# Substitutions in a minibinder against an ArsR family regulator

The target is an ArsR family transcriptional regulator from Aquificota.

Target sequence: MMEEQTFENNRWQDEEFLEENADLLKALAHPSRLKIIGFLSSGKKCVKHIWEALDLPQPNVSQHLSVLRNKGILGYKREGSIVCYYIKNKKALEIYKLLLKED

Starting minibinder: SEDERLQRLIFKAIDILFDELVKEGKLTAKEGKEDAEFAKKLIRIWVAANGGRVPTDAELRFYFDIAFNPENAERVIKIYRRLQ

Modelled complex:
């Protein structure tokens, strides 16, 4: 019987693949970090706007941005004296979009 | 208090940094003023959240790296040390 393959099915035994994607999911597993991804889903935002939009205690926003940046989920650009962030890892954006779907 | 004195020096160092960036052509005068006030606001919030103490050099570097950039973090720390 011919097996229908709509995606790569040989990855469930690939330890590097599993570890990398488990780490991605761990980095997203926080309400504040999901909020940051959601805000950035429309494009690059500068740090002033991220702080203003998220209404989070300021030290928490910095810590969450650091986690997402260090995991490679967010990229950044310097614009003048300030940093602007964007979603670098497209899987993170696709995961967020999947979470938006209603049952 | 000593922490209040150090906070004033950090704010002065921030003003000096952003004035330098304006003079170097990296920022307009308006951008320099706005970014300096934003940086001071963030420091004020941090100090309030941490019992009134000022950030260490490492904490200040982290803050500037996340919000501004690491080159400016090193510059503001150098200015702050010279003022002490």
């Amino acid at each position: 019987m011919m097996e229908e393959q709509t995606f790569e099915n040989n990855r469930w035994q690939d330890e590097e693949f599993l570890e990398e994607n488990a780490d991605l999911l761990k980095a997203l597993a926080h309400p504040s970090r999901l909020k940051i991804i959601g805000f950035l889903s429309s494009g690059k935002k500068c740090v002033k706007h991220i702080w203003e939009a998220l209404d989070l205690p300021q030290p928490n926003v910095s810590q969450h941005l650091s986690v997402l940046r260090n995991k490679g989920i967010l990229g950044y650009k310097r614009e003048g004296s300030i940093v602007c962030y964007y979603i670098k890892n497209k899987k993170a954006l696709e995961i967020y979009k999947l979470l938006l779907k209603e049952d | 208090s000593e922490d209040e004195r150090l906070q004033r020096l950090i704010f002065k160092a921030i003003d000096i940094l952003f004035d330098e960036l304006v003079k170097e052509g990296k920022l307009t005068a308006k951008e320099g003023k706005e970014d300096a006030e934003f940086a001071k606001k963030l420091i004020r919030i941090w100090v309030a959240a941490n019992g009134g103490r000022v950030p260490t050099d490492a904490e200040l570097r982290f803050y500037f790296d996340i919000a501004f950039n690491p080159e400016n973090a090193e510059r503001v720390i150098k200015i702050y040390r010279r003022l002490q």

All structures and binding effects here are model predictions, so experiments might show something different.

## 1. Positions 35 and 38

With isoleucine in place of the binder's Asp35 and tyrosine in place of its Phe38, predicted binding is weaker, so the starting design remains the incumbent. Both positions lie on helix 2. Asp35 forms a salt bridge with target Lys48, hydrogen-bonds to Ser81 and touches Ile82, while Phe38 rests against target Val47 and Lys48. The variant cannot be placed reliably, which leaves its contacts unknown.

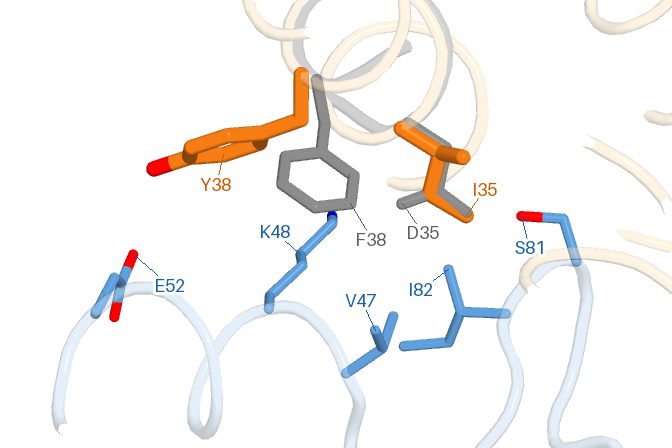
Isoleucine in place of Asp35 and tyrosine in place of Phe38 are overlaid on the earlier pose, with old side chains gray, new ones orange and target residues, including Val47, Lys48 and Ser81, blue. These views use one predicted model apiece and draw its polar contacts as dashes; the description keeps to bonds found in a majority of the models.

## 2. Position 38

Tyrosine in place of Phe38, taken alone, also weakens predicted binding and is dropped. Again there is no trustworthy bound structure. Tyrosine only adds a hydroxyl, which may be costly to bury beside target Val47 and the hydrocarbon part of Lys48.

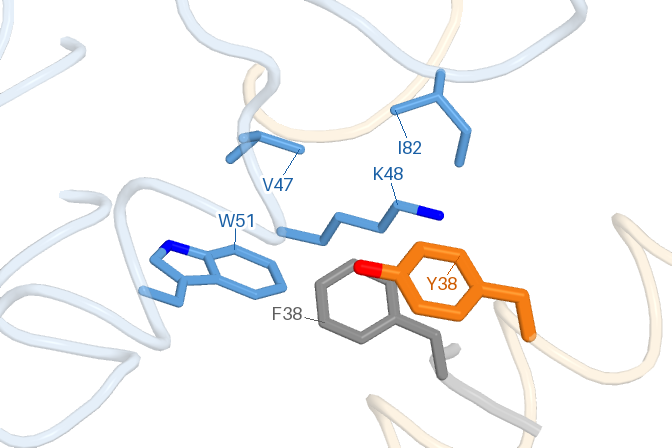
Tyrosine in place of Phe38, beside target Val47, Lys48, Trp51 and Ile82.

## 3. Position 68

Isoleucine in place of Phe68, on binder helix 3, gives weaker predicted binding, and the incumbent stays. The original ring lies against target Ser81 and Ile82. A shorter, branched side chain may cover that surface less well, though the variant's placement is too uncertain to confirm this.

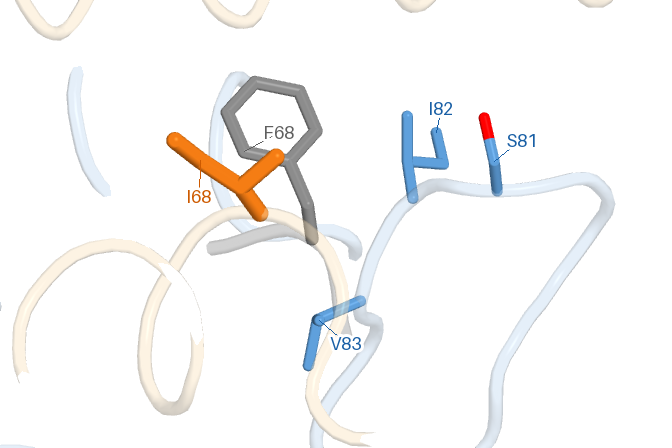
Isoleucine in place of Phe68, near target Ser81, Ile82 and Val83.

## 4. Position 63

With glutamate in place of Tyr63 on helix 3, predicted binding is much stronger, and this variant becomes the incumbent. Tyrosine only grazes target Ser62, whereas glutamate hydrogen-bonds to it. A carboxylate is a good acceptor for a serine hydroxyl, which plausibly explains part of the gain. Binder Phe38 also picks up contact with target Ile82.

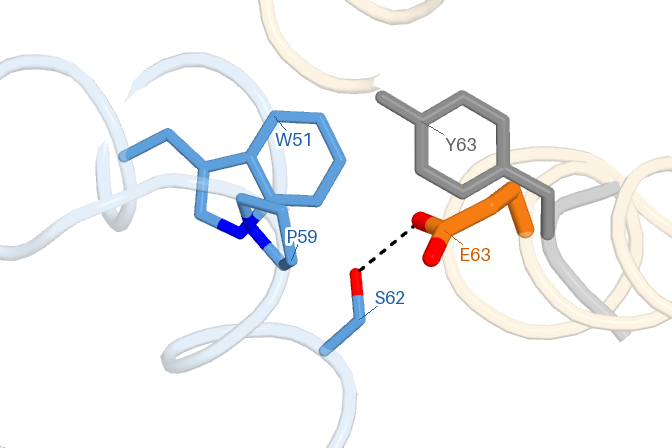
Glutamate in place of Tyr63, with target Trp51, Pro59 and Ser62.

## 5. Position 63

Leucine in place of Glu63 makes predicted binding weaker, so glutamate stays. The leucine side chain cannot hydrogen-bond and hardly reaches target Ser62. Since tyrosine also misses that bond, the position appears to reward a well-placed acceptor more than hydrophobic bulk.

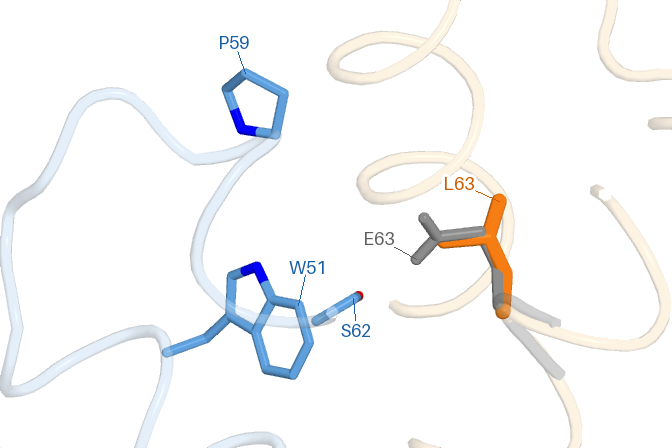
Leucine in place of Glu63, with target Trp51, Pro59 and Ser62.

## 6. Positions 27 and 42

This step puts isoleucine in place of Leu27, in a binder loop, and methionine in place of Leu42, on helix 2. Predicted binding is stronger, and both are carried forward.

Each keeps its target partners: Gly80 and Ser81 for position 27, and Trp51 for position 42. Elsewhere, binder Glu34 gains a salt bridge with target Lys48 and binder Trp46 meets target Pro59, while binder Asp35 loses touch with target Ile82. Flexible methionine may fit the tryptophan ring better, but neither substitution can be credited separately.

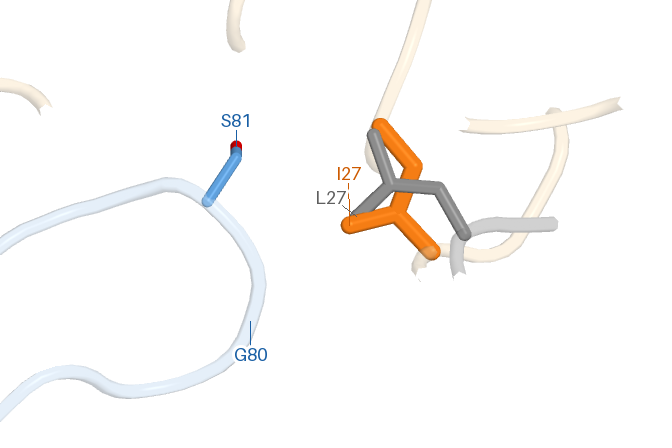
Isoleucine in place of Leu27, beside target Gly80 and Ser81.

## 7. Positions 41 and 68

Histidine in place of Lys41 and tryptophan in place of Phe68 together leave predicted binding much weaker, and neither is kept. Position 41, on helix 2, has no lasting target contact with either side chain. The incumbent's Phe68 touches target Ile82, and tryptophan reaches Ser81 too, but binder Glu34 loses its salt bridge with target Lys48. The larger ring may disturb the fit, although these contacts do not explain so large a drop.

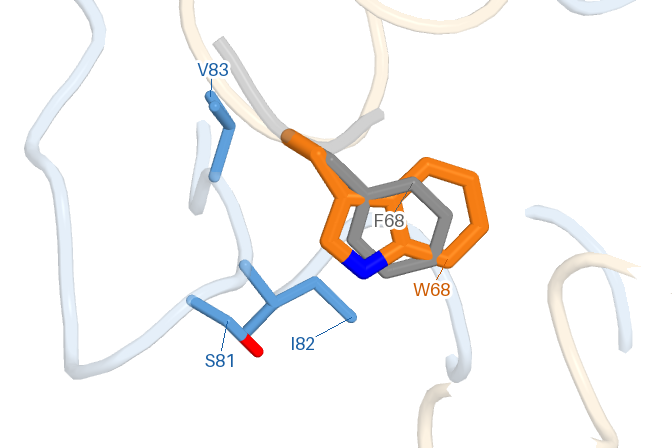
Tryptophan in place of Phe68, near target Ser81, Ile82 and Val83.

## 8. Positions 26 and 68

With leucine in place of Lys26 and isoleucine in place of Phe68, predicted binding is much weaker, and the incumbent stands. Loop position 26 loses its faint contact with target Gly80. Position 68 trades packing against target Ile82 for a main-chain hydrogen bond with Val83.

Binder Glu63 and Asp65 gain hydrogen bonds to target Gln58 and Arg69 respectively, while the bridge from binder Glu34 to target Lys48 disappears. Step 3 suggests that removing the ring contributes, but the share due to position 26 is unknown.

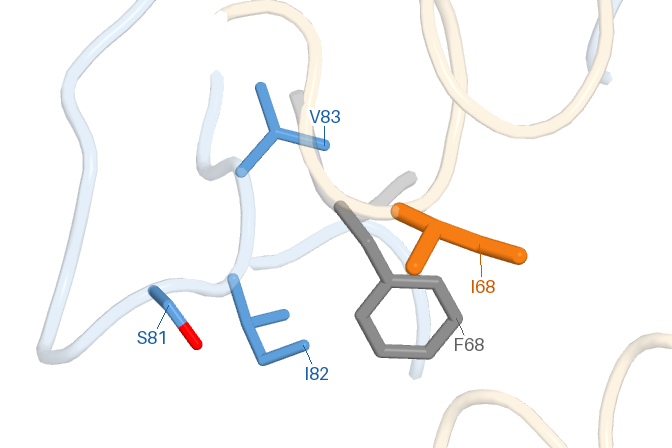
Isoleucine in place of Phe68, with target Ser81, Ile82 and Val83.

## 9. Position 69

Glycine in place of Asn69, in the loop after helix 3, strengthens predicted binding and joins the incumbent. Asparagine leans on target Arg78, whereas glycine only brushes Val83, and binder Glu34 loses its bridge to target Lys48. The contacts therefore do not account for the gain. Glycine's backbone freedom may ease the turn into helix 4.

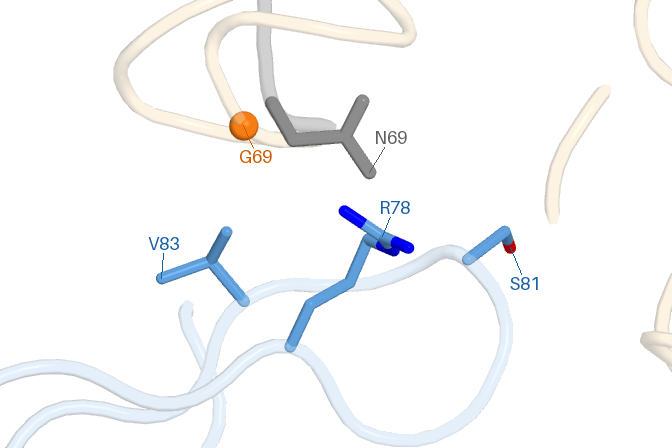
Glycine in place of Asn69, near target Arg78, Ser81 and Val83.

## 10. Positions 38 and 62

Arginine goes in place of Phe38 and tyrosine in place of Phe62. Predicted binding is much weaker, so both are discarded. Phe38 nestles among target Val47, Lys48, Trp51 and Ile82. Arginine loses the valine and isoleucine contacts and brings a positive charge close to Lys48.

On helix 3, Tyr62 keeps target Ser62 and Ser66, adds a hydrogen bond to Ser66 and loses Gln63. Binder Ala67 also meets target Trp51. Repulsion and poorer packing at position 38 are likely causes, but this pair does not isolate them.

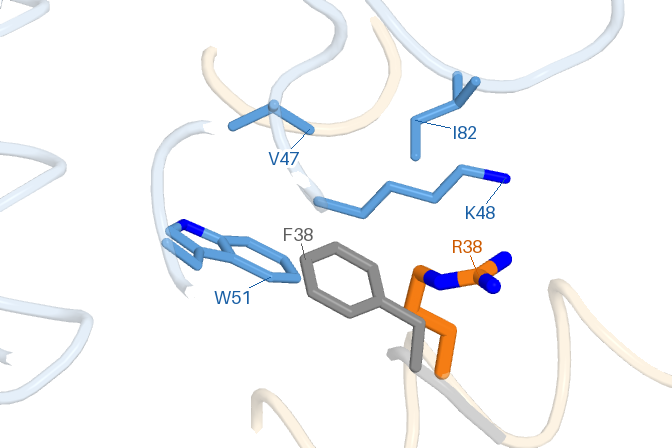
Arginine in place of Phe38, among target Val47, Lys48, Trp51 and Ile82.

## 11. Position 45

Tyrosine in place of Ile45, on helix 2, leaves predicted binding about the same and is not adopted. Isoleucine skims target Trp51 and Gln58, while tyrosine settles against Trp51 and Leu56. Binder Ala67 also gains contact with target Val47. The added contact brings no evident benefit.

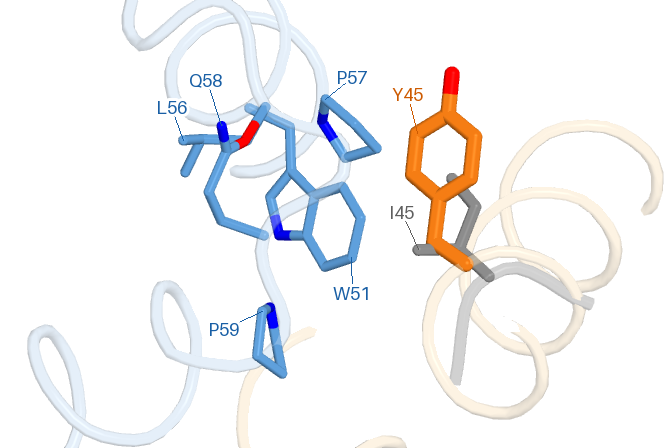
Tyrosine in place of Ile45, near target Trp51, Leu56 and Gln58.

## 12. Position 66

With tryptophan in place of Ile66 on helix 3, predicted binding weakens, so isoleucine stays. Isoleucine sits against target Ser62, Leu65 and Ser66. Tryptophan gives up Ser66 and reaches target Val47, Trp51 and Val61, and binder Ala67 touches Val47 too. The backbone hydrogen bond to target Tyr85 survives. The bulky ring may crowd a site that isoleucine already fills.

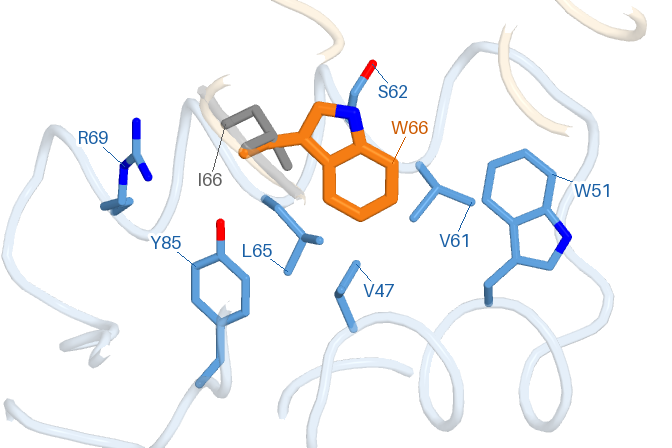
Tryptophan in place of Ile66, among target Val47, Trp51, Val61, Ser62, Leu65 and Tyr85.

## 13. Positions 62 and 69

Glutamine in place of Phe62, combined with tryptophan in place of Gly69, yields weaker predicted binding, and the incumbent holds. Gln62 retains only a glancing contact with target Ser66, while Trp69 spreads across target Tyr76, Lys77, Arg78 and Val83. Binder Ile45 gains target Pro57, and binder Trp46 loses target Pro59. Reduced loop flexibility would fit step 9, but either substitution could be responsible.

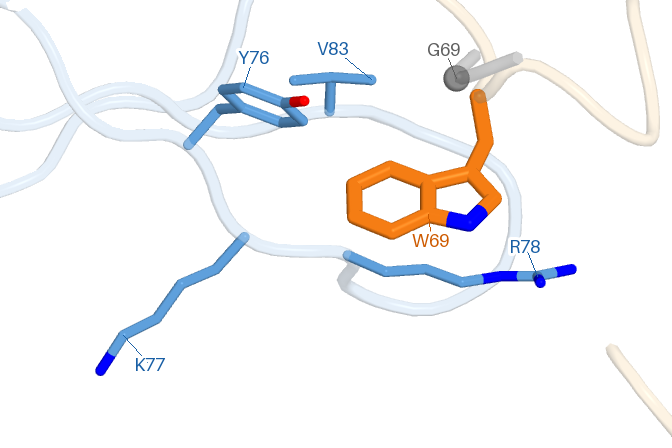
Tryptophan in place of Gly69, beside target Tyr76, Lys77, Arg78 and Val83.

## 14. Position 62

For glutamate in place of Phe62, predicted binding is essentially unchanged, and phenylalanine is retained. The ring's contacts with target Ser62, Gln63 and Ser66 give way to a hydrogen bond with Ser66. On this polar helix face, that bond may roughly repay the lost packing.

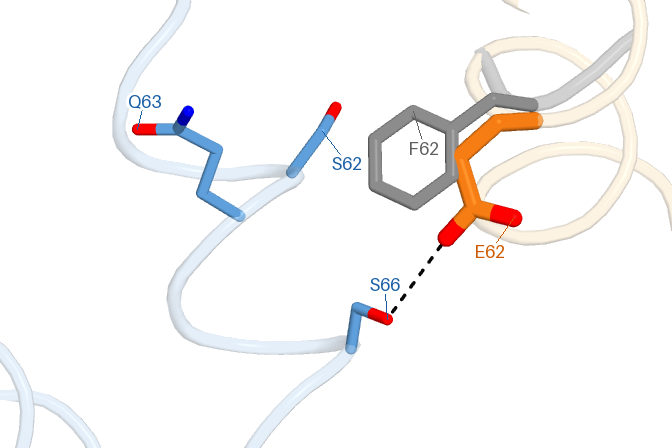
Glutamate in place of Phe62, facing target Ser62, Gln63 and Ser66.

## 15. Position 49

Threonine in place of Ala49, on helix 2, makes little difference to predicted binding, so alanine remains. Both touch target Pro59, and threonine extends to Pro57. There seems to be room for a slightly larger side chain, with little reward for filling it.

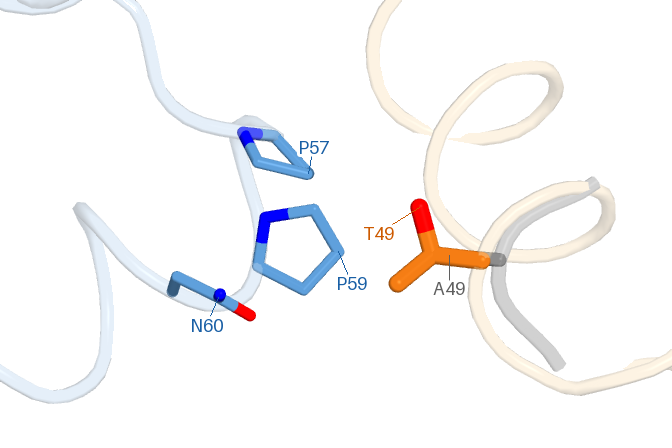
Threonine in place of Ala49, near target Pro57, Pro59 and Asn60.

## 16. Position 35

Leucine in place of Asp35 weakens predicted binding and is set aside. The hydrogen bond to target Ser81 is exchanged for nonpolar contact with Ile82. Binder Phe18, Phe38 and Trp46 lose their respective contacts with target Ser81, Ile82 and Pro59, although binder Ala67 gains target Val47. Aspartate may help align the binder with the target's loop, which would also fit step 1.

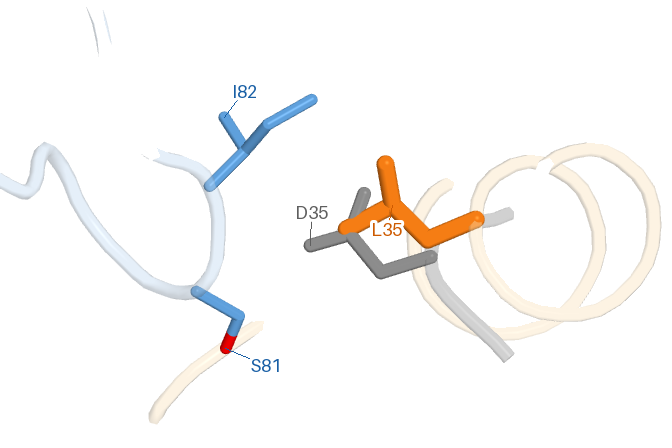
Leucine in place of Asp35, beside target Ser81 and Ile82.

## What this target wants from a binder

The best design overall is: SEDERLQRLIFKAIDILFDELVKEGKITAKEGKEDAEFAKKMIRIWVAANGGRVPTDAELRFEFDIAFGPENAERVIKIYRRLQ

It carries isoleucine in place of Leu27, methionine in place of Leu42, glutamate in place of Tyr63 and glycine in place of Asn69. Its predicted binding is much stronger than the starting design's, and its interface is modelled with confidence.

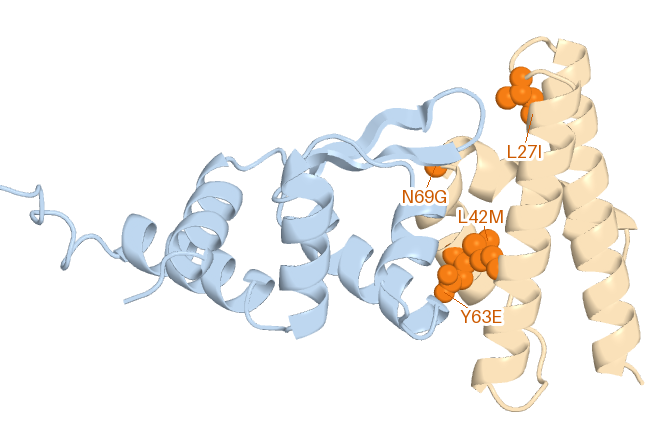
The whole final complex, with the target pale blue, the binder pale orange and side chains that differ from the start as orange spheres.

On binder helix 2, the predictions favor phenylalanine at 38 against target Val47, Lys48, Trp51 and Ile82, and aspartate at 35 bonded to target Ser81. Binder Met42, on target Trp51, and binder Ile27, on the target's Gly80 and Ser81, are favored as a pair.

On helix 3, they favor glutamate at 63 to accept a hydrogen bond from target Ser62, isoleucine at 66 against target Leu65 and the nearby serines, and phenylalanine at 68 over target Ser81 and Ile82, followed by glycine in the loop. The modelled interface also includes a main-chain hydrogen bond from binder Ala67 to target Val83, and salt bridges from binder Asp65 and Glu71 to target Arg69 and Arg78 respectively, though no step tests these directly.

Binder positions 45, 49 and 62 tolerate the single substitutions tried. The predictions disfavor leucine at 35 or 63, tyrosine at 38, tryptophan at 66 and isoleucine at 68. Paired substitutions also cast doubt on a positive charge at 38 and on tryptophan at 68 or 69, even though those larger rings touch more of the target.